# Minibinder mutations against a COQ10 START domain protein

The target is the coenzyme Q-binding protein COQ10 START domain-containing protein from Gammaproteobacteria.

Target sequence: MSAVREIRKSVVVAHRAEEMFSLVNDVESYPQFLPWCASARVLQQDDSVMLASLDMAMAGLHKRVTTRNLLEPHRRVELRLVEGPFSRFHAVWTFDDLGEAAARPQTRVGFHIAYALAGRLLGMALGPVLGVVADGLVDSFCRRADALHGRR

Starting binder sequence: SMSVKDRLRLLIRRSTALIAEFEEVVSKMDVTEEEAEPLEMIKKIIKFILRRSQSLLEAEESGTSTLTEEEAEEEVEMIDTLMSRLEEIVEELQ

Backbone model:
Amino acid sequence: MSAVREIRKSVVVAHRAEEMFSLVNDVESYPQFLPWCASARVLQQDDSVMLASLDMAMAGLHKRVTTRNLLEPHRRVELRLVEGPFSRFHAVWTFDDLGEAAARPQTRVGFHIAYALAGRLLGMALGPVLGVVADGLVDSFCRRADALHGRR
Amino acid sequence: SMSVKDRLRLLIRRSTALIAEFEEVVSKMDVTEEEAEPLEMIKKIIKFILRRSQSLLEAEESGTSTLTEEEAEEEVEMIDTLMSRLEEIVEELQ
């Protein structure tokens, strides 16, 4: 069993909480801007839950990860593992509306993930690579938001 | 003090050698069901490093790279770190 990795990131962005939530929740767009994501599908969705499946391509490997995403509109997305190469997986996005600064909306985007890969050898080899991917997620979504809504 | 191109050439040599060493080590193992998938994944990662290093070197040598100098250096550093970790893992399998 590999060690649990834990990553927490938080950044304030000049975009609305609704915009950032919608971007994270638009799972089928991920292949357009996340190089590690080869494809993505929403399998089921209602107002509070989404079942999503991603085909990840990283370090020459192809793995499918399926999560059940608990939705609090414009505020929070919590990801629980359904299927994937993890022995432990839990992730949470938060979007805290901070009002406006200089007539621009301000949102605190938070991301927390804890995971362990299934197997000691696998965890040792891929841990650093997955850490880099997870560390870069918030920045990737921020750059996408700027491209879609403008940097102000 | 090594250039990005020289680092890539070294990574190509290291990954080529590690693939051969890994195959030899695994051929001598009594591989369990639990070990089969992780071992195959390790092999794929080493092959990815080889292929990615070759692609980056070809782009640098032909002047067709789409990466900035900083982006190329960052990717080479990441690959080098992963390569070193894989060398340690193969050594531990003996």

All structures and binding outcomes here come from computed predictions, not measurements.

## Mutant 1: Ile45Ala

Problem: Ile45, on binder helix 2, rests against target Ala59 and Leu61. What happens when it shrinks to alanine?

Solution: The mutation is predicted to weaken binding, so the parent sequence stays unchanged. No reliable bound arrangement emerges. In this sequence, the interface may depend on the nonpolar surface that isoleucine supplies.

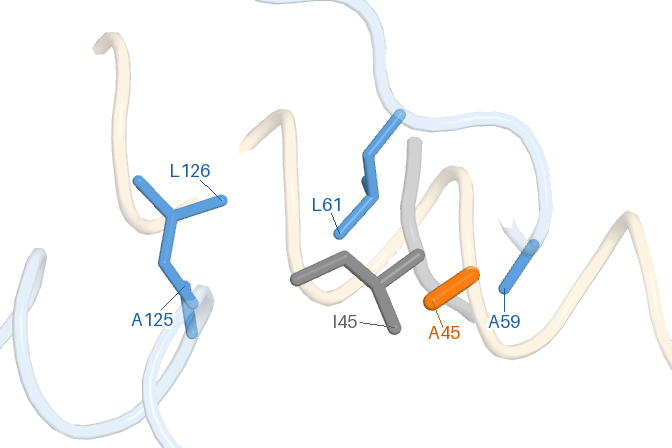
Ile45Ala, with the old side chain gray, the new one orange, and target Ala59, Leu61, Ala125 and Leu126 blue. Each close-up shows one of several predicted models, with close polar atoms joined by dashes; some don't hold up in repeat predictions, and the text doesn't count them.

## Mutant 2: Met41Trp

Problem: Met41, on binder helix 2, lies among target Leu61, Lys63, Leu122 and Leu126. How does tryptophan fare here?

Solution: It is computed to be strongly unfavorable, and methionine stays. The binder cannot be placed with confidence. A flexible chain probably fits among these neighbors where a rigid double ring cannot.

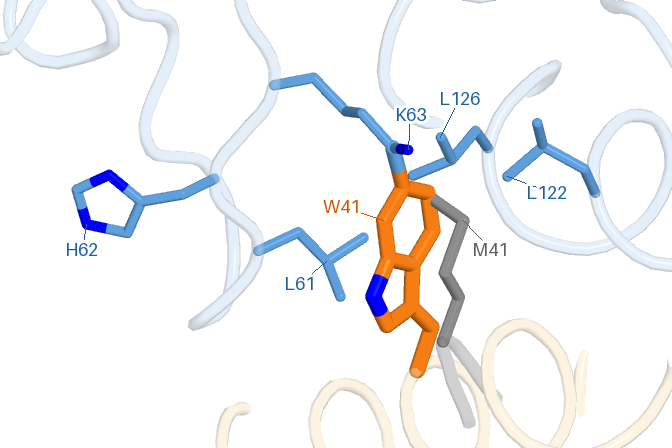
Met41Trp beside target Leu61, His62, Lys63, Leu122 and Leu126.

## Mutant 3: Glu37Tyr

Problem: Glu37, on binder helix 2, forms a salt bridge with target Lys63. What follows from substituting tyrosine?

Solution: Binding is predicted to weaken, and the mutation is dropped. The mutant's placement is uncertain, but neutral tyrosine cannot form a salt bridge, which may explain the loss.

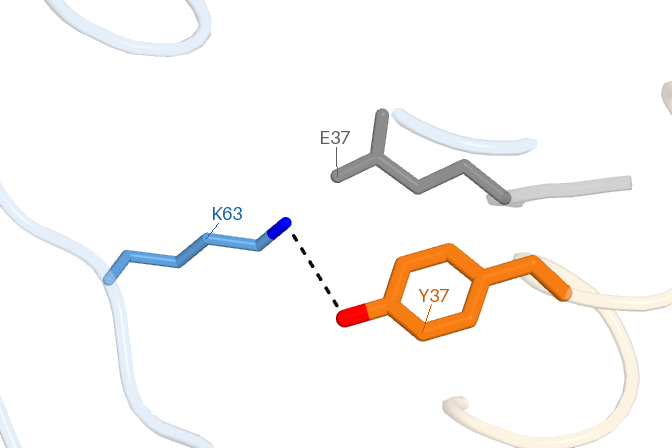
Glu37Tyr near target Lys63.

## Mutant 4: Ile45Trp

Problem: Binder Ile45 touches target Ala59 and Leu61. What does enlarging it to tryptophan do?

Solution: This change is predicted to weaken binding greatly and is not kept. There is no dependable model of the complex, though a plausible cause is that the bulky ring holds helix 2 away from the target.

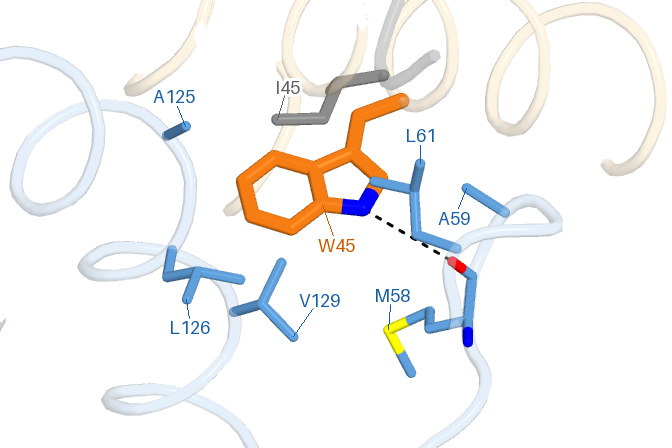
Ile45Trp with target Met58, Ala59, Leu61, Ala125, Leu126 and Val129.

## Mutant 5: Phe48Trp

Problem: Phe48, further along binder helix 2, meets Ala59 in a target loop. How does a larger aromatic side chain compare?

Solution: Tryptophan is computed to be favorable and enters the parent sequence. It retains target Ala59 and also reaches Gly60. These small residues leave the loop backbone accessible, and the broader ring probably covers more of it.

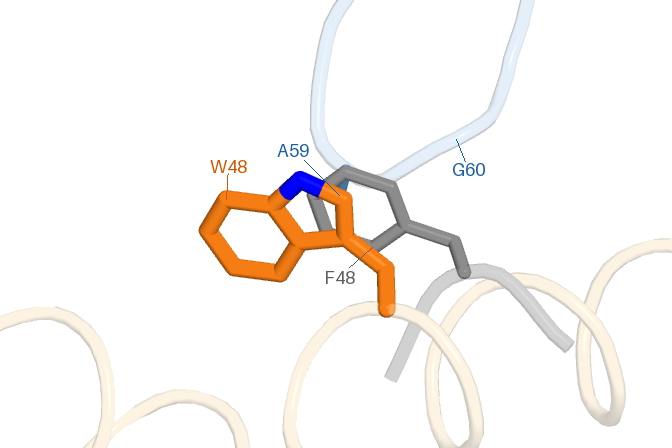
Phe48Trp beside target Ala59 and Gly60.

## Mutant 6: Pro38Trp

Problem: Pro38, on binder helix 2, sits against Leu121 and Leu122 of a target helix. What is the effect of tryptophan?

Solution: The mutation is computed to be highly unfavorable, so proline remains. The prediction settles on no trustworthy complex. Although the neighbors are hydrophobic, there may be too little room for so large a ring.

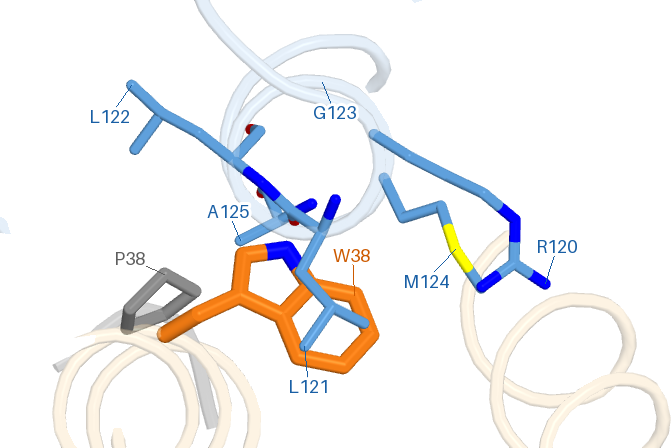
Pro38Trp, overlaid on the parent's pose, with target Arg120 through Ala125.

## Mutant 7: Ile89Val

Problem: Ile89, on binder helix 3, contacts target Met124. Does it matter if valine, one carbon smaller, takes its place?

Solution: Valine is predicted to strengthen binding and is carried forward with Phe48Trp. It still touches target Met124, so the contacts do not explain the gain. The shorter branch may simply fit more comfortably.

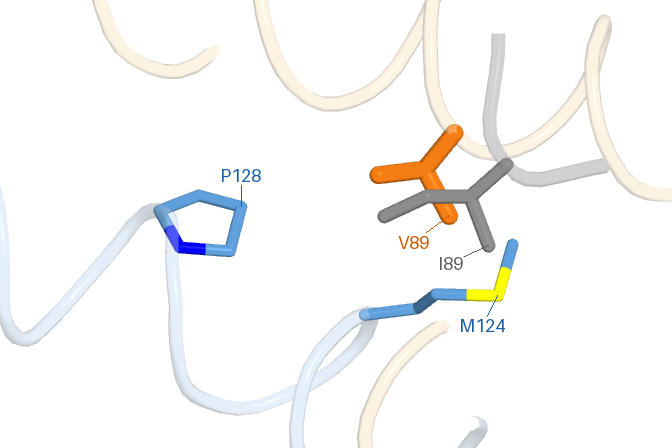
Ile89Val near target Met124 and Pro128.

## Mutant 8: Leu86Tyr

Problem: Leu86, on binder helix 3, leans on target Pro128. What happens with tyrosine in this position?

Solution: The change is computed to be favorable, making the parent sequence Phe48Trp+Leu86Tyr+Ile89Val. Tyrosine lies against target Ala125 and Pro128 and hydrogen bonds to the Ala125 backbone. The benefit likely comes from pairing a nonpolar ring with a hydroxyl that can reach the main chain.

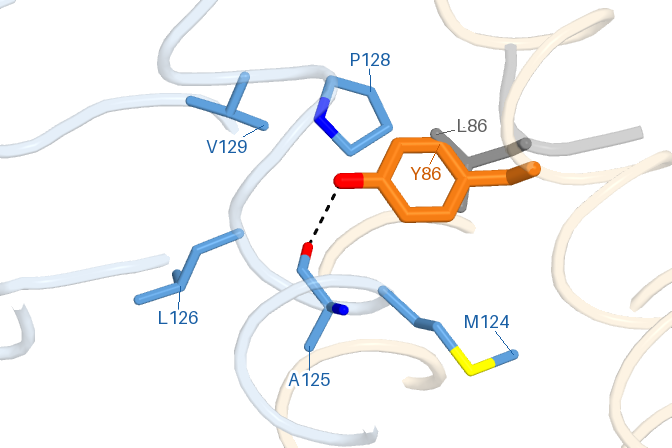
Leu86Tyr with target Met124, Ala125, Leu126, Pro128 and Val129.

## Mutant 9: Leu39Ile

Problem: Leu39, on binder helix 2, touches target Leu121. How does its isomer isoleucine compare?

Solution: Predicted binding is about the same, and leucine is retained. Isoleucine also meets target Leu121, suggesting that this contact is insensitive to where the side chain branches.

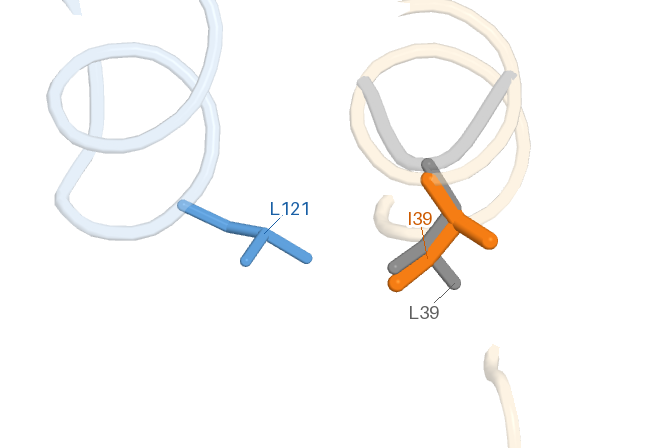
Leu39Ile beside target Leu121.

## Mutant 10: Leu56Val

Problem: Leu56, on binder helix 2, has no consistent contact with the target. What does shortening it to valine do?

Solution: The mutation is computed to be neutral and is set aside. Valine likewise finds no regular partner on the target, which probably explains why the exchange matters little.

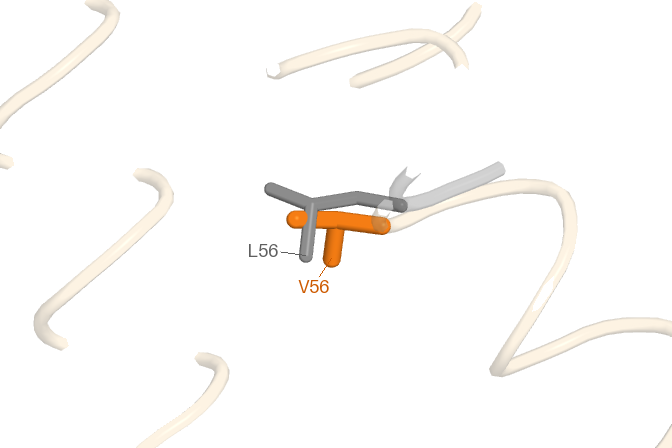
Leu56Val, with no target residue close enough to draw.

## Mutant 11: Pro38Ile

Problem: Binder Pro38 contacts target Leu121 and Leu122. What results from replacing it with isoleucine?

Solution: Predicted binding hardly changes, and the parent sequence keeps proline. Isoleucine touches both leucines. Elsewhere, binder Glu37 loses its salt bridge to target Lys63, and binder Met41 loses contact with target Ala125 and Leu126. Local packing may offset those losses.

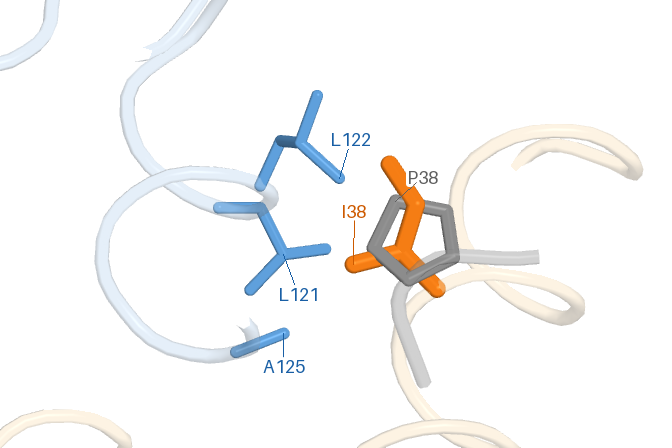
Pro38Ile near target Leu121, Leu122 and Ala125.

## Mutant 12: Ile45Ala

Problem: In the Phe48Trp+Leu86Tyr+Ile89Val parent sequence, Ile45 still rests against target Ala59 and Leu61. How does alanine fare in this setting?

Solution: Here it is predicted to strengthen binding, and it is adopted. Alanine keeps target Leu61 but gives up Ala59, so the contacts alone do not explain the reversal from mutant 1. Perhaps the intervening mutations anchor the binder well enough that a small residue now lets it settle better. No mutant isolates which of them matters.

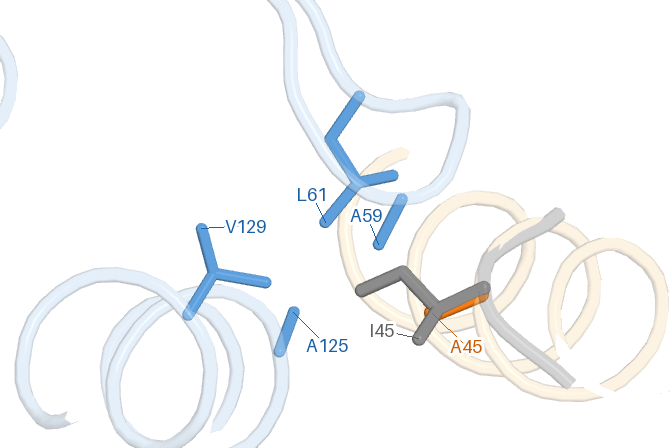
Ile45Ala with target Ala59, Leu61, Ala125 and Val129.

## Mutant 13: Pro38Lys

Problem: Binder Pro38 remains next to target Leu121 and Leu122. What does a positively charged lysine do here?

Solution: Lysine is computed to be neither favorable nor unfavorable, and is not kept. It touches both leucines, presumably through its hydrocarbon stem, while target Lys63 loses its salt bridge with binder Glu37 and its contact with binder Met41. Like isoleucine, lysine may be slim enough to fit where tryptophan is not tolerated.

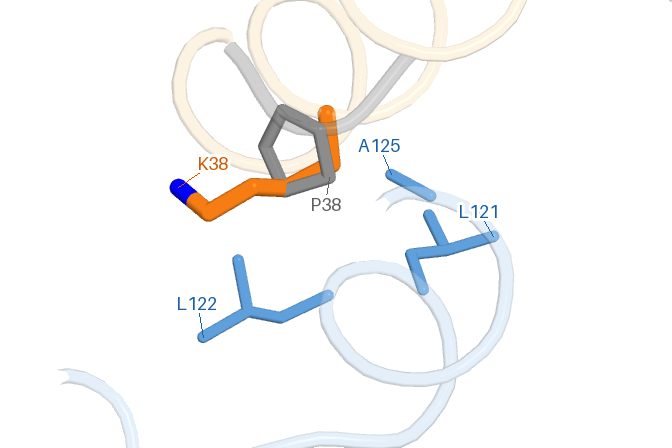
Pro38Lys beside target Leu121, Leu122 and Ala125.

## Mutant 14: Ile42Val

Problem: Ile42, on binder helix 2, meets target Met124 and Ala125. What is the effect of trimming it to valine?

Solution: Computed binding stays level, so isoleucine remains. Valine holds target Ala125 but no longer reaches Met124. That contact may be dispensable because binder helix 3 also covers the methionine.

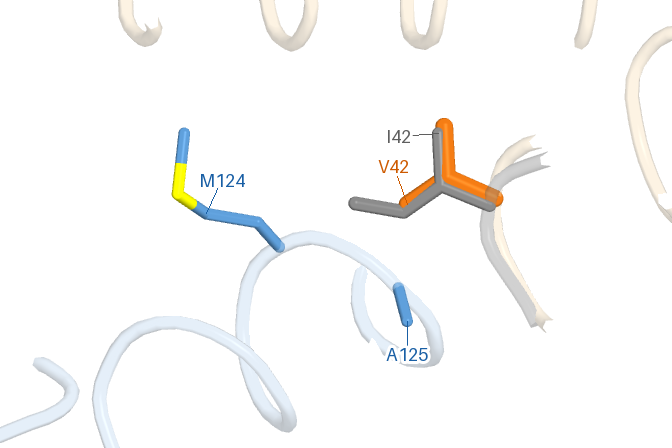
Ile42Val near target Met124 and Ala125.

## Mutant 15: Glu92Phe

Problem: Glu92, near the end of binder helix 3, lies against target Met124. How does hydrophobic phenylalanine compare?

Solution: No appreciable change in binding is predicted, and glutamate stays. Phenylalanine contacts the same methionine, while binder Tyr86 picks up packing against target Ala125. Position 92 may be too peripheral for a ring to add much.

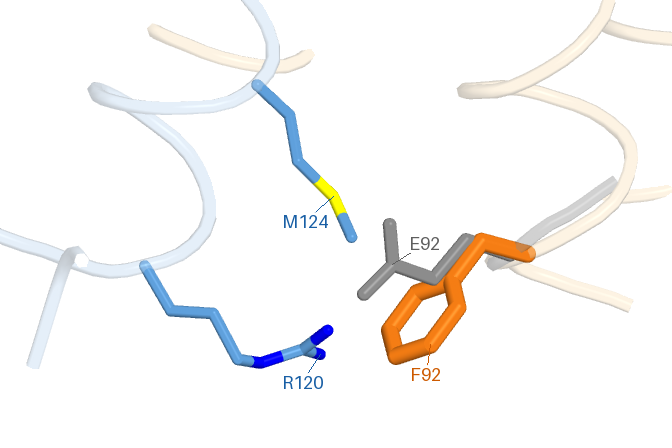
Glu92Phe with target Arg120 and Met124.

## Mutant 16: Glu35Gln

Problem: Glu35, early in binder helix 2, touches target Leu121. What happens when glutamine removes its charge?

Solution: The exchange is computed to be neutral, leaving the parent sequence as it is. Glutamine also touches target Leu121, so the contact probably relies on the carbon chain that both residues share.

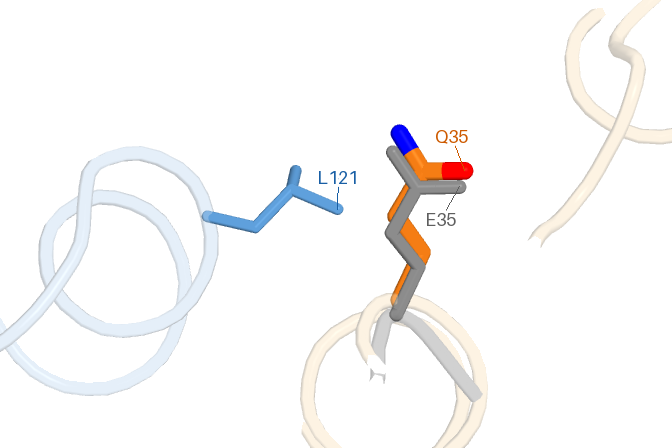
Glu35Gln beside target Leu121.

## Ile45Ala+Phe48Trp+Leu86Tyr+Ile89Val

The best design in the series carries these four mutations. Together they are predicted to strengthen binding greatly over the start, with a confidently modelled interface.

Final binder sequence: SMSVKDRLRLLIRRSTALIAEFEEVVSKMDVTEEEAEPLEMIKKAIKWILRRSQSLLEAEESGTSTLTEEEAEEEVEMIDTLMSRYEEVVEELQ

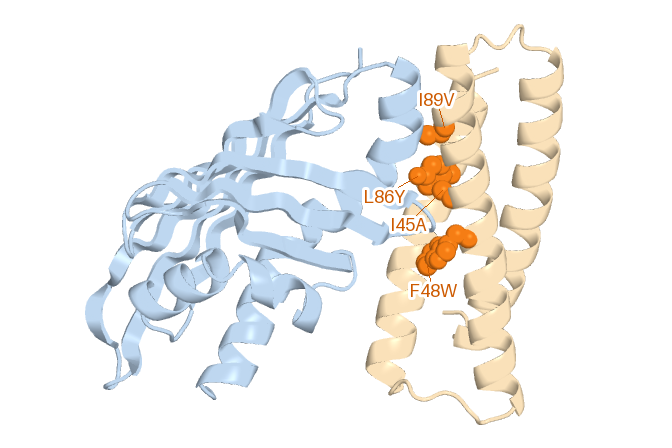
The whole final complex, with the target pale blue, the binder pale orange and side chains that differ from the start as orange spheres.

## What this target wants from a binder

The predictions favor a largely nonpolar face on binder helices 2 and 3, covering the target's Met58 to Lys63 segment and its helical residues from Leu121 to Val132.

On binder helix 2, they favor a broad tryptophan at 48 over the target's Ala59 and Gly60, a flexible methionine at 41 among the target's leucines, and glutamate at 37 opposite target Lys63. On helix 3, they favor tyrosine at 86, hydrogen bonded to the backbone of target Ala125, and a compact valine at 89 against target Met124. Binder position 45 depends on context: isoleucine is preferred in the starting sequence, and alanine once the other three mutations are present.

The substitutions tried at binder positions 35, 39, 42, 56 and 92 make little predicted difference, as do isoleucine and lysine at 38. The predictions disfavor tyrosine at binder position 37 and, most strongly, tryptophan at 38, 41 or 45, where space appears limited.